# Antibody replacements against an allene oxide cyclase barrel-like protein

The target is an allene oxide cyclase barrel-like domain-containing protein from Nocardioidaceae, possibly a single domain of it.

Target sequence: MAVMAVGSTGPAQGSGARQAAGSTVRVYSTNTEESFVDVANDGPGLGDMFVFRSNLARGGHRVGHTGVVCTITSAHHDESQCLGSAKINGQGELTIQGLIAGNPKSFSFAITGGTGAYEGAQGTLTVYEVSNKVERLTFTITH

The site combines strand residues, including Thr30 to Val37, Phe50, Arg62 and Asp78, with loop residues such as Asp38, Pro44 and Lys133.

The starting binder is an antibody Fv: VH: QVQLVQSGAEVKKPGASVKVSCKAFGYDFTRHKIHWVRQAPGQGLEWVGWINPYFEKTNYAQKFQGRVTMTRDTSISTAYMELSRLRSDDTAVYYCARHDGNRNRLDIWGQGTMVTVSS VL: DIQMTQSPSSVSASVGDRVTIACRASETIESYLNWYQQRPGKAPQLLIYAASRLQSGVPSRFSGSGSGTDFTLTINSLQPEDFATYYCQQHLKMDVTFGGGTKLEIK

Predicted starting complex, target first:
Amino acid sequence: MAVMAVGSTGPAQGSGARQAAGSTVRVYSTNTEESFVDVANDGPGLGDMFVFRSNLARGGHRVGHTGVVCTITSAHHDESQCLGSAKINGQGELTIQGLIAGNPKSFSFAITGGTGAYEGAQGTLTVYEVSNKVERLTFTITH
Amino acid sequence: QVQLVQSGAEVKKPGASVKVSCKAFGYDFTRHKIHWVRQAPGQGLEWVGWINPYFEKTNYAQKFQGRVTMTRDTSISTAYMELSRLRSDDTAVYYCARHDGNRNRLDIWGQGTMVTVSS
Amino acid sequence: DIQMTQSPSSVSASVGDRVTIACRASETIESYLNWYQQRPGKAPQLLIYAASRLQSGVPSRFSGSGSGTDFTLTINSLQPEDFATYYCQQHLKMDVTFGGGTKLEIK
């Protein structure tokens, strides 16, 4: 389970619409650190954590990093609550959270905010597993 | 005492498959990835891949894609590596090693399993 | 893939000498580098992790340095038991690459 790399904004909507302009940031993430913290020391259970750090890339260039913590909130359903941040060099941070069950190839988290260029950010992070070590992150940002 | 204990030596013919086991003792097997590393006689270390026992998620070196399968049985704290369509250059000692994720290191190694492929 | 190049491939030295072994990565691996010692007929043993952190139980005559692409392992005051092959290993992207090894022979 990993969170990954930065892209650029998508096109604005056409004239005559009274909608907030959206943008798209797409990046590729590769985990650099990954650990499972067994709080109860009796195997996976409620309150245990998965901890990740990843490098973010676009076009072969490192553009930032992430930190993500997922806490098991249901052992029976194999479900975790995740919180994380993506720091994008020279731009700011985007924050995310949501639930994930199992080990899906694609899932989404809410964008809960941001800093710098991303101040006031809302929207959806979609994560897609490209390979066992690379994920594509698509931030669909609204304000 | 934390340790990894591997299955015994194997002699195989070209075209066959081999399945090597690695049993973990003294720690929670599901908390740590298991790497497989091989060493042909007189040669260096060559990474084969890893398995995450919690998710049964794997990552294989490109050279072994399509020929290697890594599995585990959490009820007996055991990881497995199966290598198919064996050829003479697969002759090697195969090691399992525990990945300490907190410090990103291979801190505990099994004793090794010699696999000999000869016609 | 990240390639790891060790040099020299072998070295001969005397007891008491200082020996330096080099490891170069084909792209930056930051400090995600480990060093292992393998004595003849034995499994590898971890010496150093995170480029410079000494594994518990490893003698203080071993040290590691470097970051980015260029790394070194140094053995101060070489002892007879240090006859072994030494491997560097990167782990930046959750895949692993070992260097080709450096065989240390005691004169």

Binder residues carry H: (heavy chain) or L: (light chain), and unprefixed residues belong to the target. Numbering is sequential along each chain. Each variant is made from, and compared with, the parent, meaning the best design so far. All structures and outcomes come from computation, not experiment.

## H:Arg31Thr + L:Glu30Asp + L:Met94Ser

Would swapping the parent for this variant improve our hit?

Result: No, a large predicted setback.

In the parent, H:Arg31 lies against Phe36 and Asp38, L:Glu30 bonds to Asn55 and Arg62, and L:Met94 covers Asn31 and Thr32. All three replacements shorten the side chain and may cost reach, but the variant cannot be placed reliably, so the cause stays open.

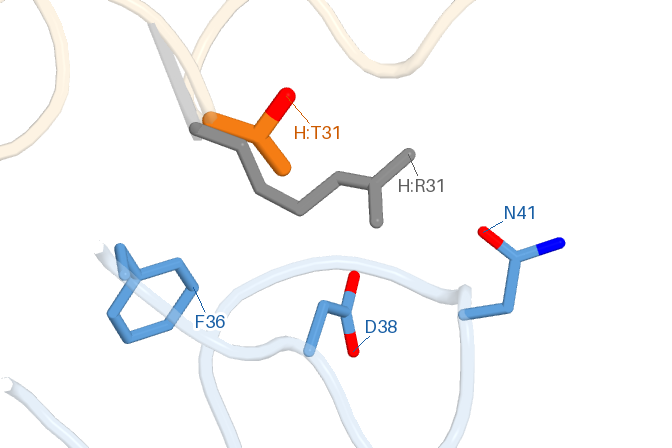
H:Arg31Thr overlaid on the parent's pose, with the old side chain gray, the new one orange, and target Phe36, Asp38 and Asn41 blue. In every panel, a dashed line is a polar contact in that particular model; a bond that most other predictions lack is treated as absent in the text.

## L:Glu30Asp + L:Asp95Gly

Is this pair favourable or unfavourable for binding?

Result: Strongly unfavourable in the prediction.

No dependable complex emerges. Two salt bridges are at stake: the shorter L:Asp30 may not reach Arg62, and glycine removes the carboxylate that L:Asp95 offers Lys133.

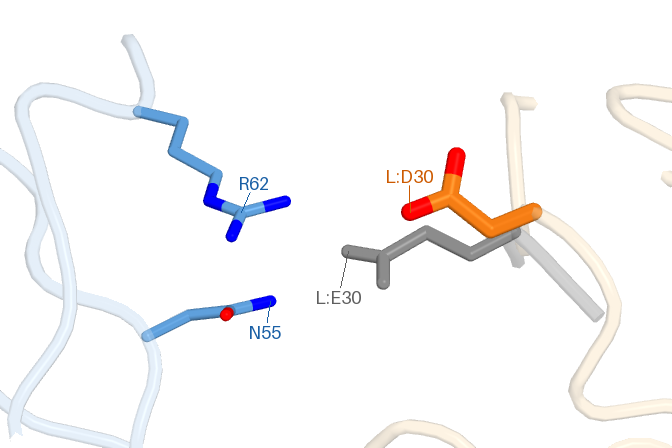
L:Glu30Asp on the parent's pose, with Asn55 and Arg62.

## H:Asn104Phe + L:Tyr32Val + L:Lys93Arg

What do these replacements do to binding?

Result: They greatly weaken predicted binding.

Phenylalanine cannot repeat the hydrogen bond from H:Asn104 to the Thr32 backbone. Valine lacks the ring and hydroxyl with which L:Tyr32 holds Thr32 and Glu33. Arginine keeps the charge of L:Lys93, which rests on Thr30. Lost hydrogen bonds are a plausible cause, though the new geometry is uncertain.

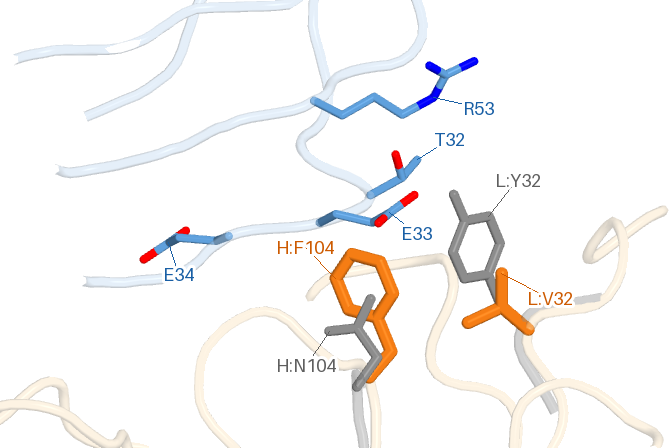
L:Tyr32Val and H:Asn104Phe on the parent's pose, with Thr32, Glu33, Glu34 and Arg53.

## H:Asp28Glu + H:Gly101Tyr + L:Asp95Trp

Would this variant make a better hit than the parent?

Result: No, a major computed setback.

Glutamate preserves the negative charge that H:Asp28 places near Asp38. Tyrosine adds bulk where H:Gly101 grazes Glu34 and Ser35, and tryptophan forfeits the salt bridge to Lys133. Crowding or lost charge pairing could be responsible, but no trustworthy structure distinguishes them.

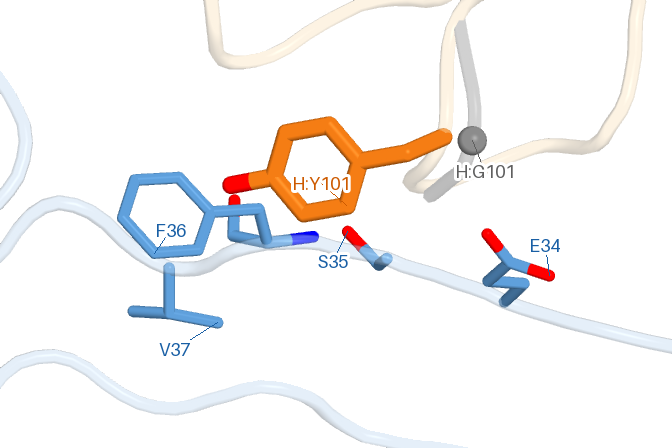
H:Gly101Tyr on the parent's pose, with Glu34 to Val37.

## H:Tyr54Gly + H:Asn104Ser

Are these replacements favourable or unfavourable?

Result: Very unfavourable for modelled binding.

H:Tyr54 nestles against Pro44 and Phe50 and hydrogen-bonds to Asp78, all through a side chain that glycine lacks. H:Ser104 may also fall short of the Thr32 backbone. The variant's own contacts are unresolved.

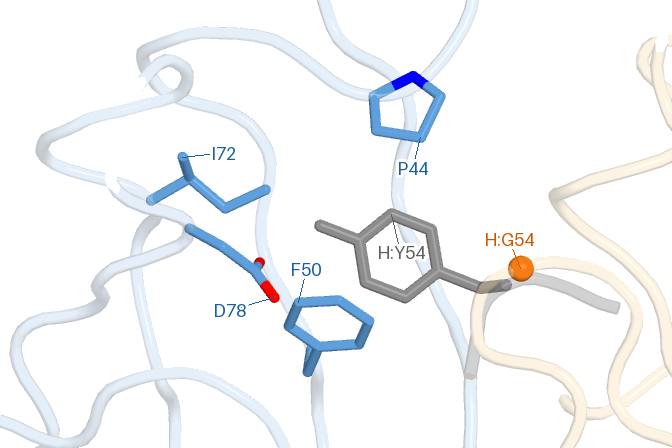
H:Tyr54Gly on the parent's pose, with Pro44, Phe50, Ile72 and Asp78.

## L:Leu92Ser + L:Met94Thr

What does this pair do to binding?

Result: It sharply weakens predicted binding.

L:Leu92 only brushes Thr32 and Asn55, whereas L:Met94 sits against Asn31 and Thr32. Smaller, polar side chains probably cover this strand less well, although the modelled complex is too uncertain to confirm it.

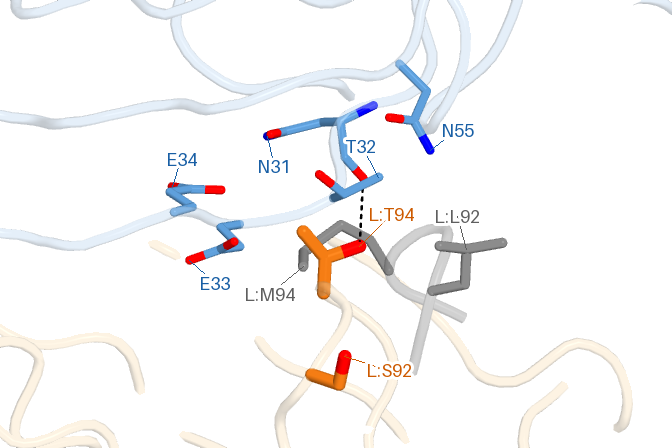
L:Met94Thr and L:Leu92Ser, with Asn31 to Glu34 and Asn55.

## H:Asp28Tyr + L:Lys93Glu

Would trading the parent for this variant improve our hit?

Result: Yes, a large predicted improvement.

H:Tyr28 removes a negative charge near Asp38 and leans on Asp42 and Gly43. Nearby, H:Arg31 gains a salt bridge to Asp38, while elsewhere H:Lys57 loses its bridge to Glu129. L:Glu93 contacts Thr30 as lysine did. Relief of repulsion is a reasonable explanation, but neither replacement is tested alone. This variant becomes the parent.

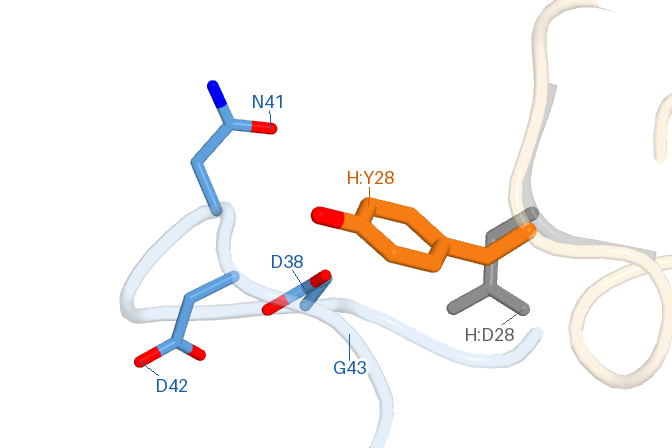
H:Asp28Tyr, with Asp38, Asn41, Asp42 and Gly43.

## H:Asn104Phe + L:Tyr32Trp

Is this combination favourable or unfavourable for binding?

Result: Markedly unfavourable, as computed.

Phenylalanine again gives up the bond to the Thr32 backbone. Tryptophan stays aromatic, but is larger and lacks the hydroxyl of L:Tyr32, which hydrogen-bonds to Glu33. With no credible placement for the variant, either could be responsible.

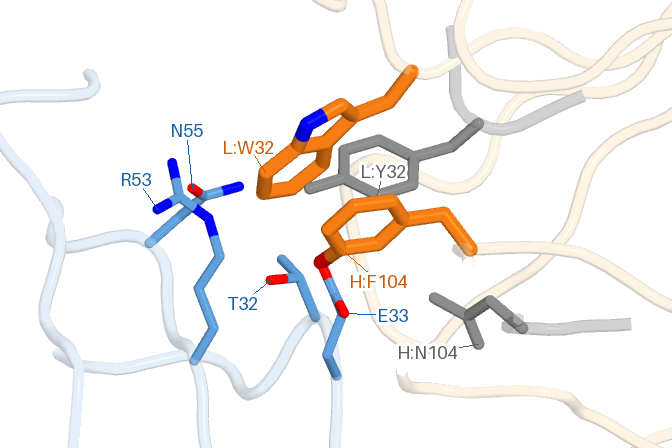
L:Tyr32Trp and H:Asn104Phe, with Thr32, Glu33, Arg53 and Asn55.

## H:Tyr28Ser + H:Arg31Thr

What happens to binding with this pair?

Result: Predicted binding strengthens.

H:Ser28 trades tyrosine's packing for glancing contact with Asp38, Gly43 and Pro44. H:Thr31 loses the salt bridge but still meets Phe36 and Asp38, and both it and H:Tyr54 gain contact with Pro44. A closer fit around that proline may outweigh the losses, which include the H:Lys57 contact with Asn132.

The earlier setback involving H:Arg31Thr therefore probably reflects its companions or its different parent. Both replacements carry forward.

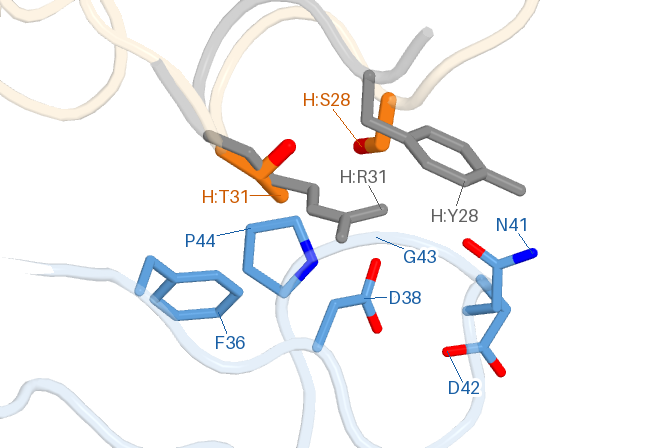
H:Arg31Thr and H:Tyr28Ser, with Phe36, Asp38, Gly43 and Pro44.

## H:Phe55Trp + H:Asn104His

Would adopting this variant improve our hit?

Result: No, it is predicted to be a lateral change.

H:Trp55 retains Phe50 and Asn103 and adds Gly102. H:His104 bonds to the Thr32 backbone and meets Glu33, where this parent's asparagine only skims Thr32. However, H:Thr31 loses its packing with Asp38, and H:Lys33 with Glu34, perhaps cancelling the gains. The parent stays.

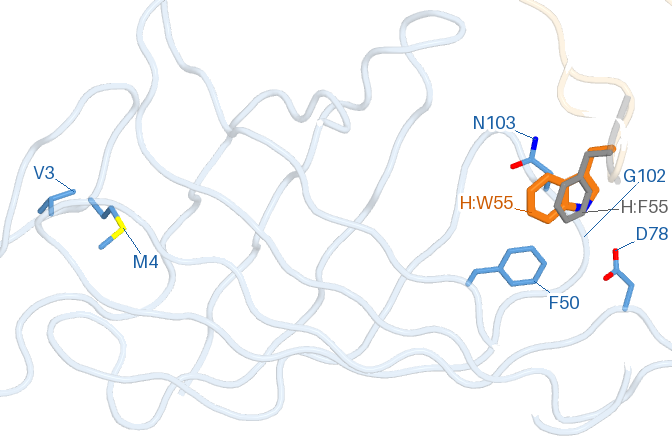
H:Phe55Trp, with Phe50, Asp78, Gly102 and Asn103.

## H:Lys57Glu + L:Tyr32Trp

Is this variant favourable or unfavourable for binding?

Result: Heavily unfavourable in the model.

H:Lys57 lies against Val6 and Gly7 here and pairs with Glu129 in the starting design, so an acid might be repelled. The binding mode is unsettled. Both variants carrying L:Tyr32Trp fare poorly, which casts suspicion on it without isolating it.

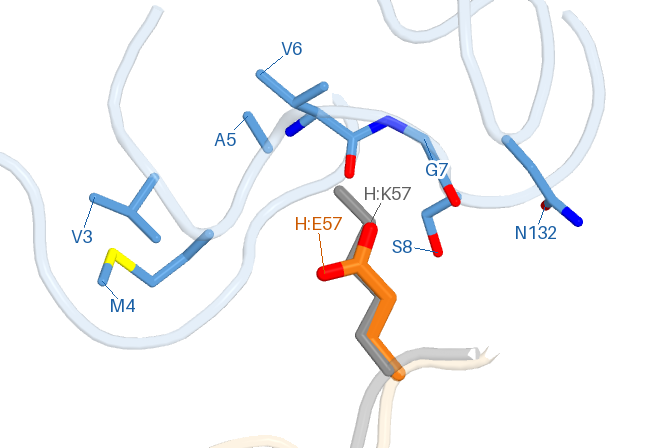
H:Lys57Glu on the parent's pose, with Val6, Gly7 and Asn132.

## H:Tyr54Phe + H:Gly101Ala

What do these two replacements do to binding?

Result: They are expected to weaken it greatly.

Phenylalanine keeps the ring that meets Pro44 and Phe50 but drops the hydroxyl serving Asp78. Alanine adds a methyl near Glu34 and Ser35 and restricts the backbone. Either small change could matter, and no reliable structure decides between them.

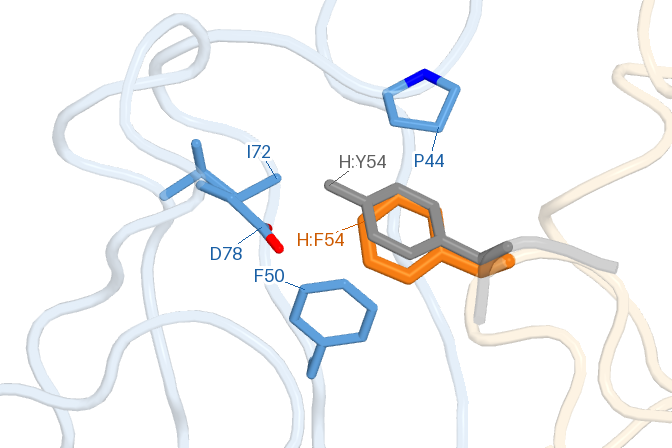
H:Tyr54Phe, with Pro44, Phe50, Ile72 and Asp78.

## H:Tyr54Arg + H:Asn59Arg

Would swapping in this variant improve our hit?

Result: No, a severe predicted setback.

H:Arg54 keeps Phe50 and forms a salt bridge with Asp78, but releases Pro44. H:Arg59 presses a like charge against Lys133, which asparagine scarcely reached. H:Thr31, H:Lys33 and H:Phe55 also lose packing. The new salt bridge apparently cannot pay for repulsion and a poorer fit.

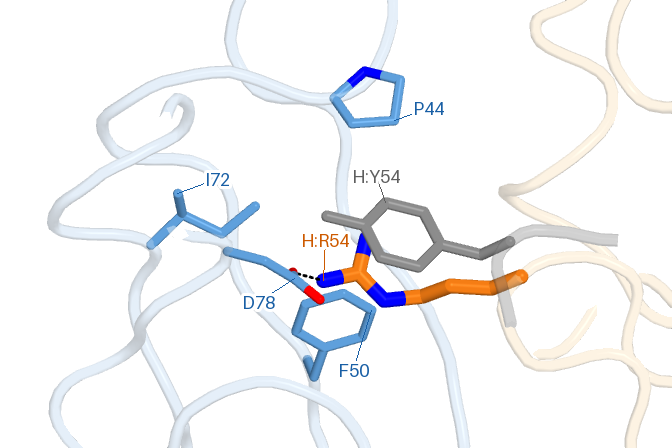
H:Tyr54Arg, with Pro44, Phe50, Ile72 and Asp78.

## H:Thr30Leu + H:Asn102Gln + L:Glu93Asp

Is this trio favourable or unfavourable?

Result: Favourable for predicted binding.

H:Leu30 turns a marginal contact with Pro44 into nonpolar packing. L:Asp93 exchanges contact with Thr30 for a salt bridge to Lys133. H:Gln102 keeps the backbone hydrogen bond to Ser35 but loses asparagine's additional bond there. The first two changes plausibly supply the gain, though their shares are unknown. All three enter the parent.

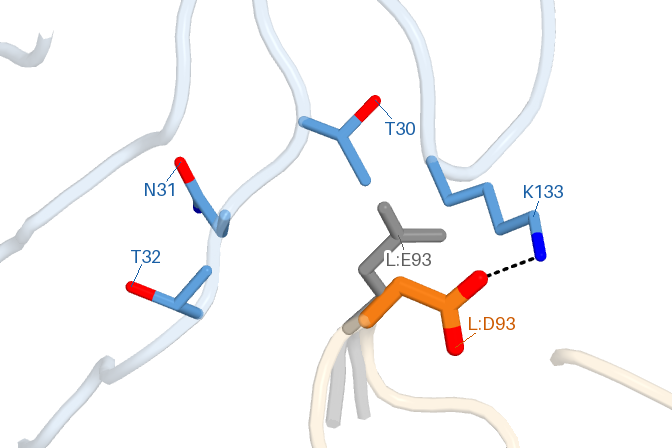
L:Glu93Asp, with target Thr30, Asn31, Thr32 and Lys133.

## H:Ser28Leu + H:Gly101Leu

What do two leucines do to binding?

Result: They weaken computed binding drastically.

The parent's residues make only light contacts, H:Ser28 with the Asp38 loop and H:Gly101 with Glu34 and Ser35. The variant yields no convincing complex. Since bulky H:Tyr28 is tolerated, crowding or backbone strain at H:Leu101 seems the likelier cause.

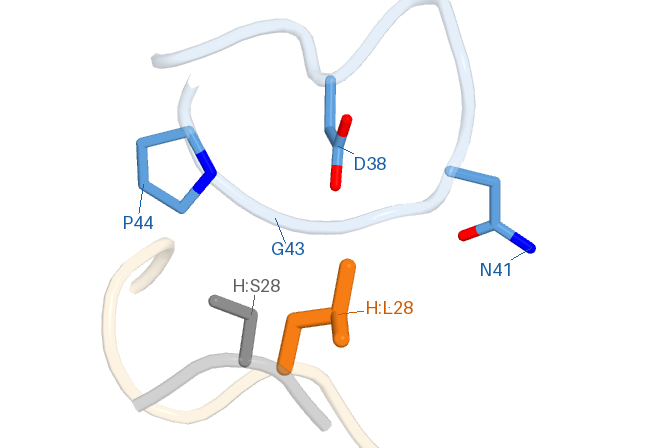
H:Ser28Leu, with Asp38, Asn41, Gly43 and Pro44.

## What the target wants

The best design carries H:Asp28Ser + H:Thr30Leu + H:Arg31Thr + H:Asn102Gln + L:Lys93Asp. It is predicted to bind far better than the start, and its interface is modelled with confidence.

Final sequence: VH: QVQLVQSGAEVKKPGASVKVSCKAFGYSFLTHKIHWVRQAPGQGLEWVGWINPYFEKTNYAQKFQGRVTMTRDTSISTAYMELSRLRSDDTAVYYCARHDGQRNRLDIWGQGTMVTVSS VL: DIQMTQSPSSVSASVGDRVTIACRASETIESYLNWYQQRPGKAPQLLIYAASRLQSGVPSRFSGSGSGTDFTLTINSLQPEDFATYYCQQHLDMDVTFGGGTKLEIK

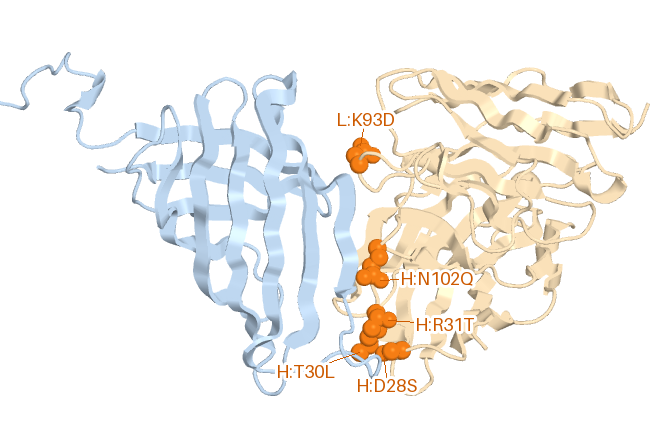
The final complex, with the target pale blue, the binder pale orange and side chains that differ from the start as orange spheres.

On the heavy chain, the predictions favour a small neutral H:Ser28 near Asp38 and uncharged packing around Pro44 from H:Leu30, H:Thr31 and H:Tyr54. That tyrosine also bonds to Asp78 and shares Phe50 with aromatic H:Phe55. H:Lys33 and H:Lys57 complement Glu34 and Glu129, while H:Thr58 and H:Gln102 make backbone hydrogen bonds with Asn132 and Ser35.

On the light chain, they favour the ring and hydroxyl of L:Tyr32 and the long, nonpolar L:Met94 along the Thr32 strand. Acids suit the basic residues, with L:Glu30 facing Arg62, and L:Asp93 and L:Asp95 facing Lys133.

Because every variant combines replacements, single-position rules remain inferences. The predictions argue against enlarging H:Gly101, replacing H:Tyr54 or L:Tyr32, shortening L:Glu30 or L:Met94, removing the charge of L:Asp95, and setting like charges beside Asp38 or Lys133.